# Shaping a minibinder against a Halomonas universal stress protein

The target, a universal stress protein from Halomonas: MFNQILIPIDLAHQKHLARLRESARLLVGGGGSITLLYVDSKTVHKEALMTQLGESQFAEHEREAQAQLQRLSSSLQLENVTMNVVIREGTAHDQILEHADEIGADAILMMASRPGLADYFIGSTAERVVRHAGCSVFVIR

The starting minibinder, 67 residues long: MDFKKIAKLASEILEEAANNPKVRPNAFIIDDDSVTEIYKYENLFLNIVRDADGKVESVSIEFYDDD

Predicted complex (target, then binder):
């Protein structure tokens, strides 16, 4: 059982949500915390979009991301578990590792893409997190 | 690292894990029918894939750069 679980979220691809929810339920201890982290890793693309589309449309995009993350938090709510949502900007694996250290996470629970049978690849973000994390890492494929 | 050295390291880690509850994986990859246990040793990862019954299906070693 873990007390502080960090769950990086890919808002564009929310597959395997049932497996993620069940994994979180099995890993978190009563009185523990789950932090959902969305990393907006399109900083360069994001700046270009603000220049082309204006601040009003960009602000709506961020509100939509916040709303999606909050809905996921509500769907993952467990009895006696504190839920937190956080949005960061930058390189996904850097922000995941940094935030895990900041909150004192004792586990990182993340989803990986399945690129195919021959590849065994869990994704560059997950691979880098596994490589550098100071806590337990669980990767759901 | 050559294949003989890899096989020896994997055998030692599997033996230690079976006999020492303090030897635990640093990470887990969860698939439908298997779990991959990842042990970090200096600049390498030892990956041990276990089936649903816990039997070792495969072992691999990955090296990574510290930079």
């Amino acid at each position: 059982m873990f007390n502080q679980i960090l769950i990086p979220i890919d808002l564009a691809h929310q597959k395997h949500l049932a497996r993620l929810r069940e994994s979180a339920r099995l890993l978190v201890g009563g009185g523990g915390s789950i932090t959902l982290l969305y990393v907006d890793s399109k900083t360069v693309h994001k700046e270009a979009l603000m220049t082309q589309l204006g601040e009003s449309q960009f602000a709506e995009h961020e509100r939509e991301a916040q709303a999606q993350l909050q809905r996921l938090s509500s769907s993952l709510q467990l009895e006696n578990v504190t839920m937190n949502v956080v949005i960061r900007e930058g390189t996904a694996h850097d922000q995941i590792l940094e935030h895990a250290d900041e909150i004192g996470a004792d586990a990182i629970l993340m989803m990986a893409s399945r690129p195919g049978l021959a590849d065994y690849f869990i994704g560059s973000t997950a691979e880098r997190v596994v490589r550098h994390a100071g806590c337990s890492v669980f990767v759901i494929r | 690292m050559d294949f003989k050295k890899i096989a020896k390291l994997a055998s030692e880690i599997l033996e230690e894990a079976a006999n020492n509850p303090k030897v635990r994986p640093n990470a887990f990859i969860i698939d439908d029918d298997s779990v991959t246990e990842i042990y970090k040793y200096e600049n390498l990862f030892l990956n041990i894939v276990r089936d649903a019954d816990g039997k070792v299906e495969s072992v691999s070693i990955e090296f990574y750069d510290d930079d």

In the starting complex, the binder's first strand paired with target Val137, Val139 and Arg141 through backbone hydrogen bonds. Its other strands faced a target helix bearing Glu127, Val130 and Arg131. Every verdict on binding here, like every structure, came from prediction rather than measurement. Each variant was made from the parent sequence, the best design up to that point, and compared with it.

## The paired strand and the adjoining sheet

The binder replacements Ile29Leu and Ile30Phe gave a predicted loss. Ile29 had rested against target Ile122 and Arg141, and Ile30 against target Ile140, but the variant could not be placed reliably. Beta-branched residues such as isoleucine favor strands, so removing both may have weakened the pairing edge.

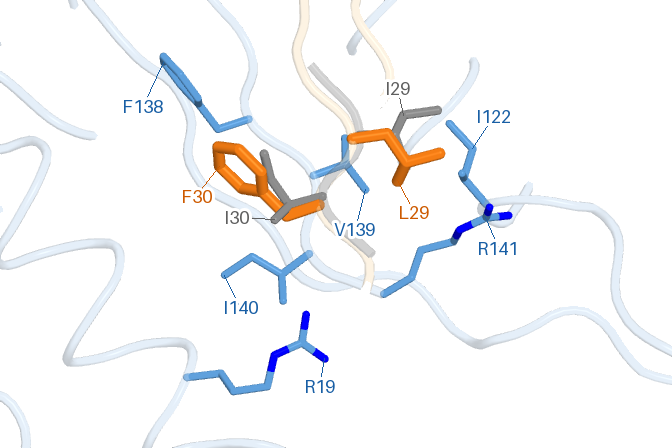
Ile29Leu and Ile30Phe near target Ile122, Ile140 and Arg141, with old side chains gray, new ones orange and target residues blue. Only one of the repeated predictions is pictured each time, with dashes for its possible hydrogen bonds; a bond that most other predictions lack is treated as absent in the text.

Lys40Ala with Phe45Asp also brought a predicted loss. Lys40 had hydrogen-bonded to the backbone of target Ala133, while Phe45 covered target Val130 and Arg131. No dependable complex emerged, perhaps because a short, charged aspartate was a poor cover for valine.

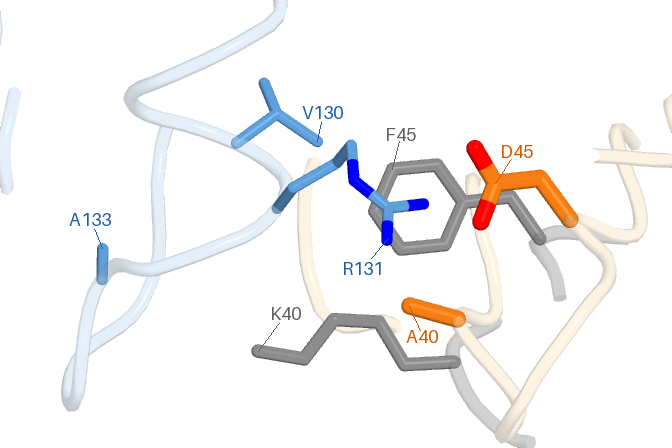
Lys40Ala and Phe45Asp beside target Val130, Arg131 and Ala133.

A predicted loss followed Phe28Met, Asp31Trp and Lys40Tyr. These removed a ring lying against target Phe138, a salt bridge to target Arg141 and the lysine that bonded to target Ala133. With the new binding geometry uncertain, the cost could not be traced to any one of them.

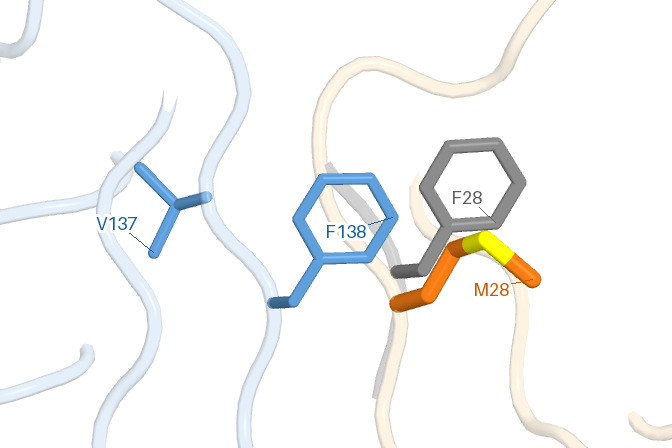
Phe28Met beside target Val137 and Phe138.

Ile29Met, Phe45Met and Tyr64Phe left predicted binding about level and were not kept. Met29 still touched target Ile122 and Arg141, and Met45 and Phe64 still met target Arg131, although Met45 did not reach Val130. This face appeared to tolerate some exchange of nonpolar side chains.

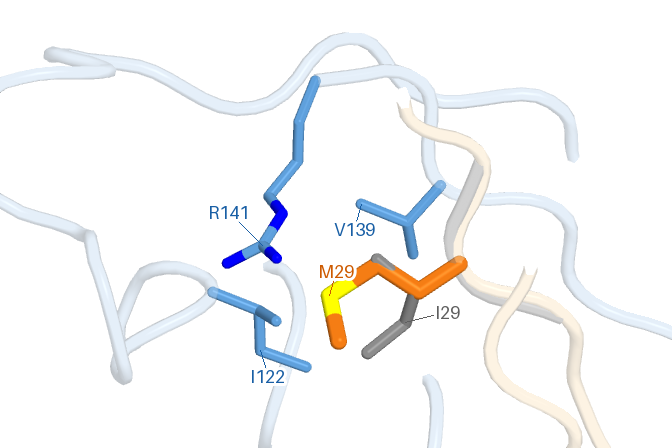
Ile29Met among target Ile122, Val139 and Arg141.

Glu62Lys with Tyr64Phe produced a predicted gain, and both entered the parent sequence. Glu62, on the fourth strand, had sat near the like-charged target Glu127. Lys62 instead lay against target Phe121, which binder Ile29 and Ile38 now also reached. Phe64 stayed on target Arg131, while binder Lys40 lost its hydrogen bond. A positive charge plausibly suited the neighborhood of Glu127, though the reversal was never tested alone.

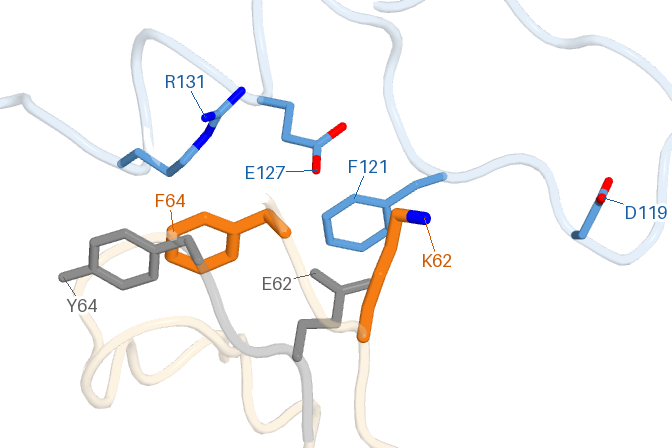
Glu62Lys and Tyr64Phe with target Phe121, Glu127 and Arg131.

The combination of Asn26Leu, Lys62Asn and Phe64His caused a large predicted loss. The old residues had supplied backbone pairing with target Val137 and packing against target Phe121 and Arg131. The variant had no trustworthy placement, possibly because smaller polar groups at 62 and 64 could not maintain that packing.

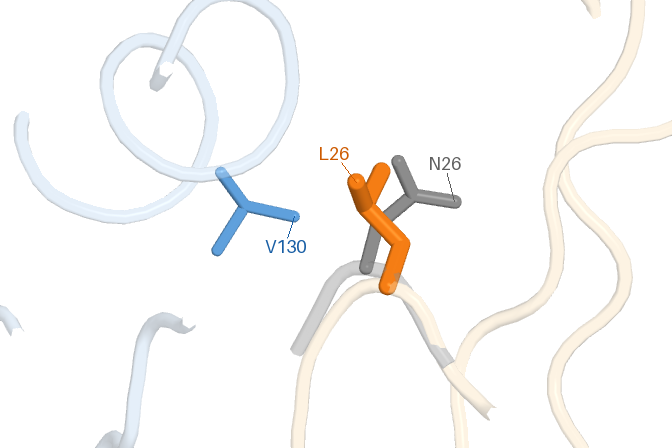
Asn26Leu next to target Val130.

Asp32Ala and Lys62Ala led to a predicted loss. Ala32 could not keep the salt bridge to target Arg19, and Ala62 left target Phe121, as did binder Ile29 and Ile38. Either truncation could have been responsible, since a methyl group offers neither charge nor reach.

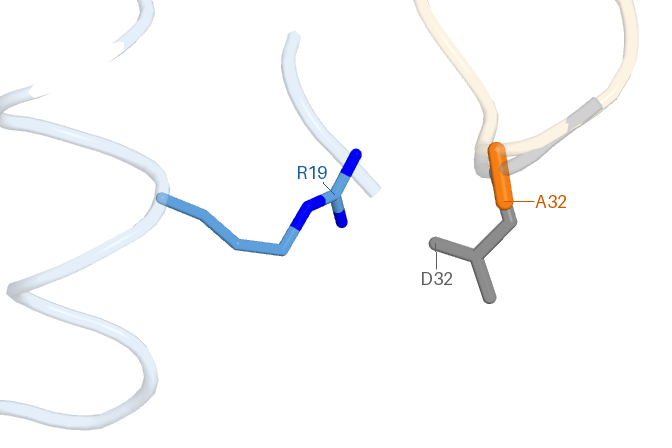
Asp32Ala next to target Arg19.

The prediction hardly moved with Asn26Arg, Phe28Trp and Asp67Tyr, so the parent sequence stood. Arg26 added hydrogen bonds to the backbone of target Val130 and Arg131, Trp28 spread over target Ser136 and Phe138, and position 67 remained peripheral. Strand pairing survived the larger side chains, but the extra contacts brought no net benefit.

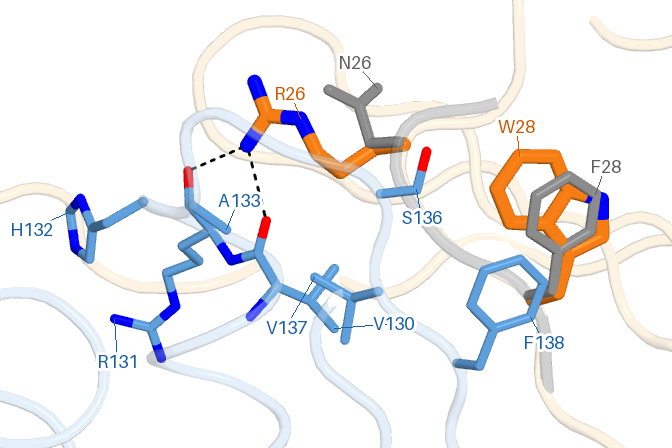
Asn26Arg and Phe28Trp with target Val130, Arg131, Ser136 and Phe138.

## The first helix and the flanking loops

Ala7Phe and Ser11Leu yielded a predicted gain and were carried forward. Neither small residue on the binder's first helix had made lasting contact. Phe7 now settled among target Ser23, Leu26, Leu27, Phe138 and Ile140, with Leu11 against Leu26 and Phe138. Binder Phe3 also reached target Arg19, Glu22 and Ile140. The pair probably helped by burying a largely hydrophobic surface between a target helix and the paired strand.

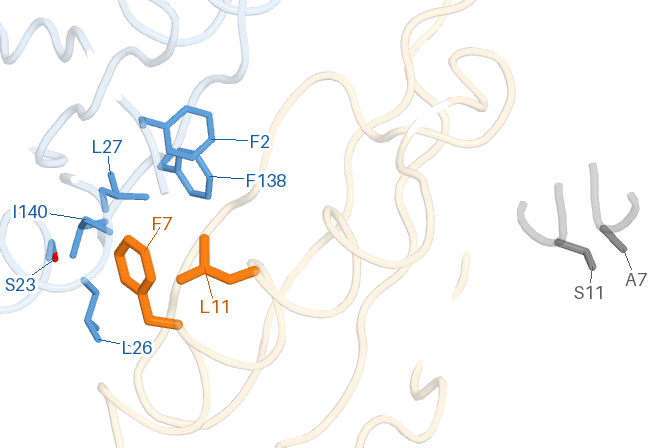
Ala7Phe and Ser11Leu near target Leu26, Leu27, Phe138 and Ile140, with the old binder laid onto the new pose.

For Arg24His with Lys62Leu, the predicted loss was large. His24 gave up a hydrogen bond to target Ser136. Lys62 had by now only grazed target Glu127, whereas Leu62 touched target Phe121. Elsewhere, binder Asp67 lost its salt bridges to target Arg128 and Arg131, so the lost polar contacts may have outweighed the new packing.

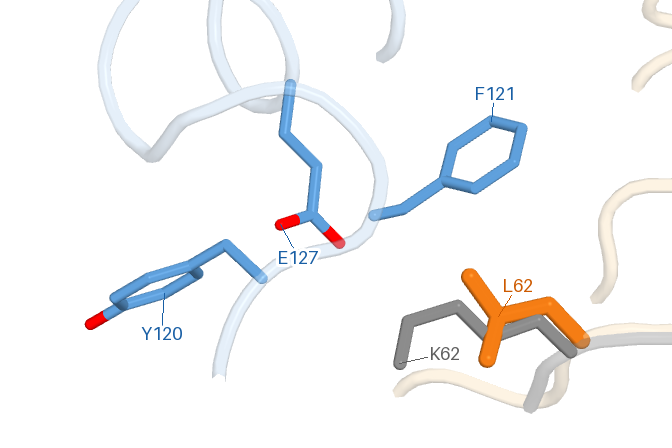
Lys62Leu near target Tyr120, Phe121 and Glu127.

Leu14Tyr and Asn26Tyr resulted in a predicted loss. Position 14 touched target Phe2 as before. Tyr26 hydrogen-bonded to the backbone of target Val130 and Ala133 but no longer paired with Val137, and binder Phe7 slipped off target Phe138. The new bonds may have been a poor trade for an intact strand edge.

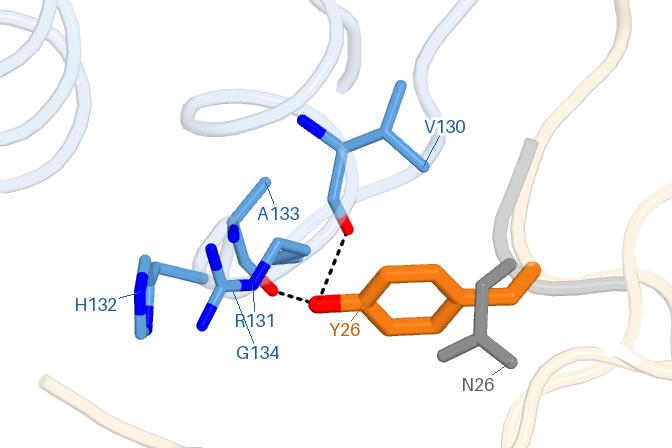
Asn26Tyr beside target Val130, Arg131 and Ala133.

A predicted gain came with Pro21Gly, Ser34Thr and Asp65Glu, and this variant became the parent sequence. Loop positions 21 and 34 had no lasting target contact before or after, and Glu65 kept the backbone hydrogen bond to target Arg131. The contacts did not explain the gain. Binder Arg24 even lost its bond to target Ser136, suggesting that this bond was dispensable.

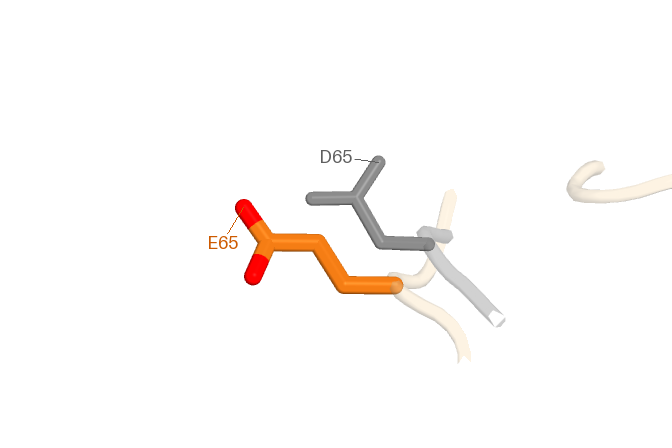
Asp65Glu, with no target residue close enough to be drawn.

## Around target Phe138 and Ile140

Lys4Met, Phe28His and Asp31Ser together incurred a large predicted loss. Met4 removed a like charge near target Arg25 but abandoned target Leu26. His28 kept its strand pairing and contact with target Phe138, while Ser31 touched target Arg141 without a salt bridge. The binder shifted, and its Phe3 left target Arg19 and Ile140. Both the missing salt bridge and a more polar ring beside the hydrophobic patch could have contributed.

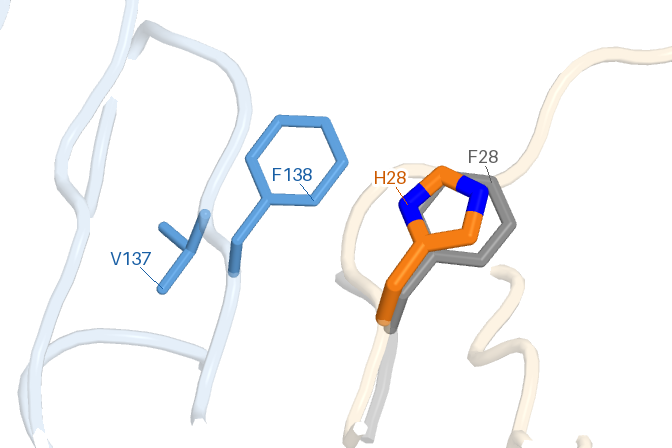
Phe28His beside target Val137 and Phe138.

With Phe3Trp and Phe7Ser, the result was a predicted loss. Trp3 lay along target Arg19, Glu22 and Ser23, away from Ile140. Ser7 only brushed the surface that Phe7 had filled, and binder Leu11 lost target Phe138. A larger ring at position 3 apparently could not stand in for hydrophobic bulk at 7.

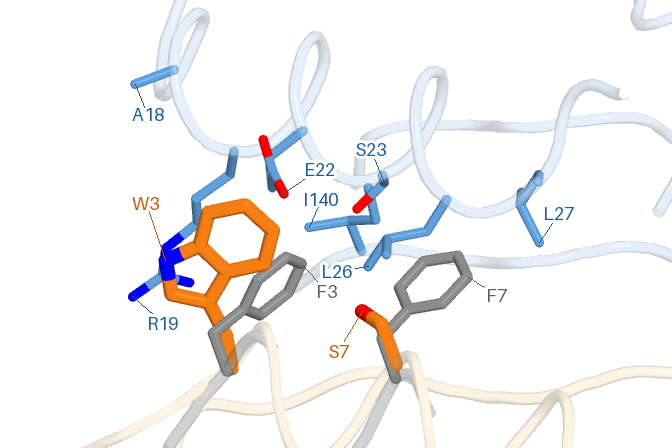
Phe3Trp and Phe7Ser with target Arg19, Glu22, Ser23, Leu26 and Ile140.

## The sheet facing target Phe121 and Glu127

Asn26Gln, Ile38Arg and Lys40Leu registered a predicted loss. Gln26 kept its pairing and added bonds to the backbone of target Val130 and Ala133. Arg38, replacing a marginal contact, formed a salt bridge with target Glu127. However, binder Phe45 lost that glutamate, and Leu40 scarcely reached target Arg131, where the lysine had rested. The added polar contacts may not have repaid the disturbed packing.

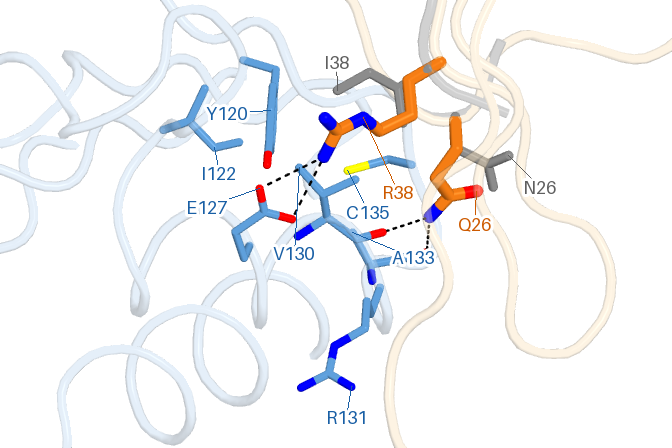
Asn26Gln and Ile38Arg with target Ile122, Glu127, Val130 and Ala133.

Asp32Gln and Asn47Met made little predicted difference and were not adopted. Gln32 lost the salt bridge to target Arg19, while Met47 lay against target Phe121, which the asparagine had only skimmed. The effects may have cancelled, or both may have been small.

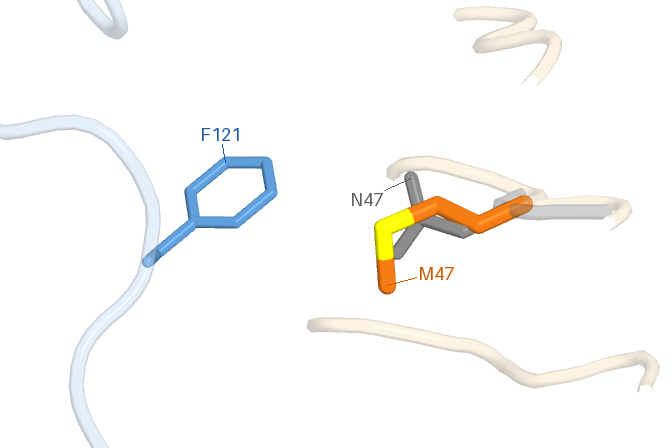
Asn47Met next to target Phe121.

## The whole interface

The best design, a large predicted gain over the start, carried Ala7Phe, Ser11Leu, Pro21Gly, Ser34Thr, Glu62Lys, Tyr64Phe and Asp65Glu. Its interface was modelled with confidence.

The final sequence: MDFKKIFKLALEILEEAANNGKVRPNAFIIDDDTVTEIYKYENLFLNIVRDADGKVESVSIKFFEDD

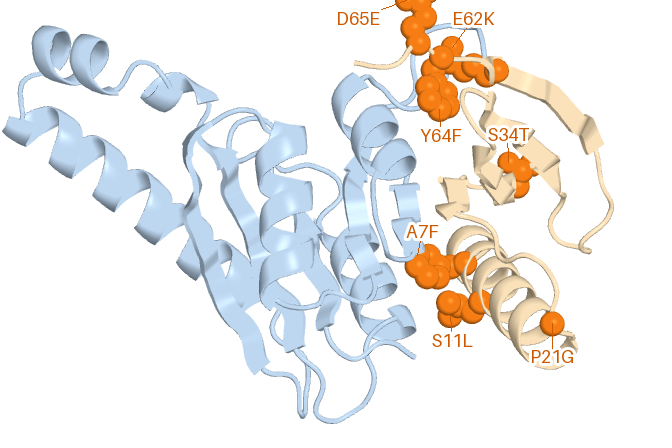
The final complex, with the target pale blue, the binder pale orange and side chains that differ from the start as orange spheres.

The predictions favored a binder strand, positions 26 to 30, paired with the target from Val137 to Arg141 and carrying an aromatic residue at 28 and aliphatic ones at 29 and 30. Beside it, they favored large hydrophobic side chains at helix positions 3, 7 and 11, covering target Leu26, Phe138 and Ile140. Binder Lys40, Phe45 and Phe64 supplied packing against target Arg131. At the rim, the preferred design placed acidic residues at 31, 32 and 67 opposite target arginines, although 32 seemed less critical, and lysine at 62 near target Glu127.

Because the replacements came in groups, the cautions remain inferences. The predictions disfavored small polar residues at binder positions 7 and 45, removal of Asp31, Lys40 or Lys62, and new side-chain contacts made at the expense of strand pairing or existing packing.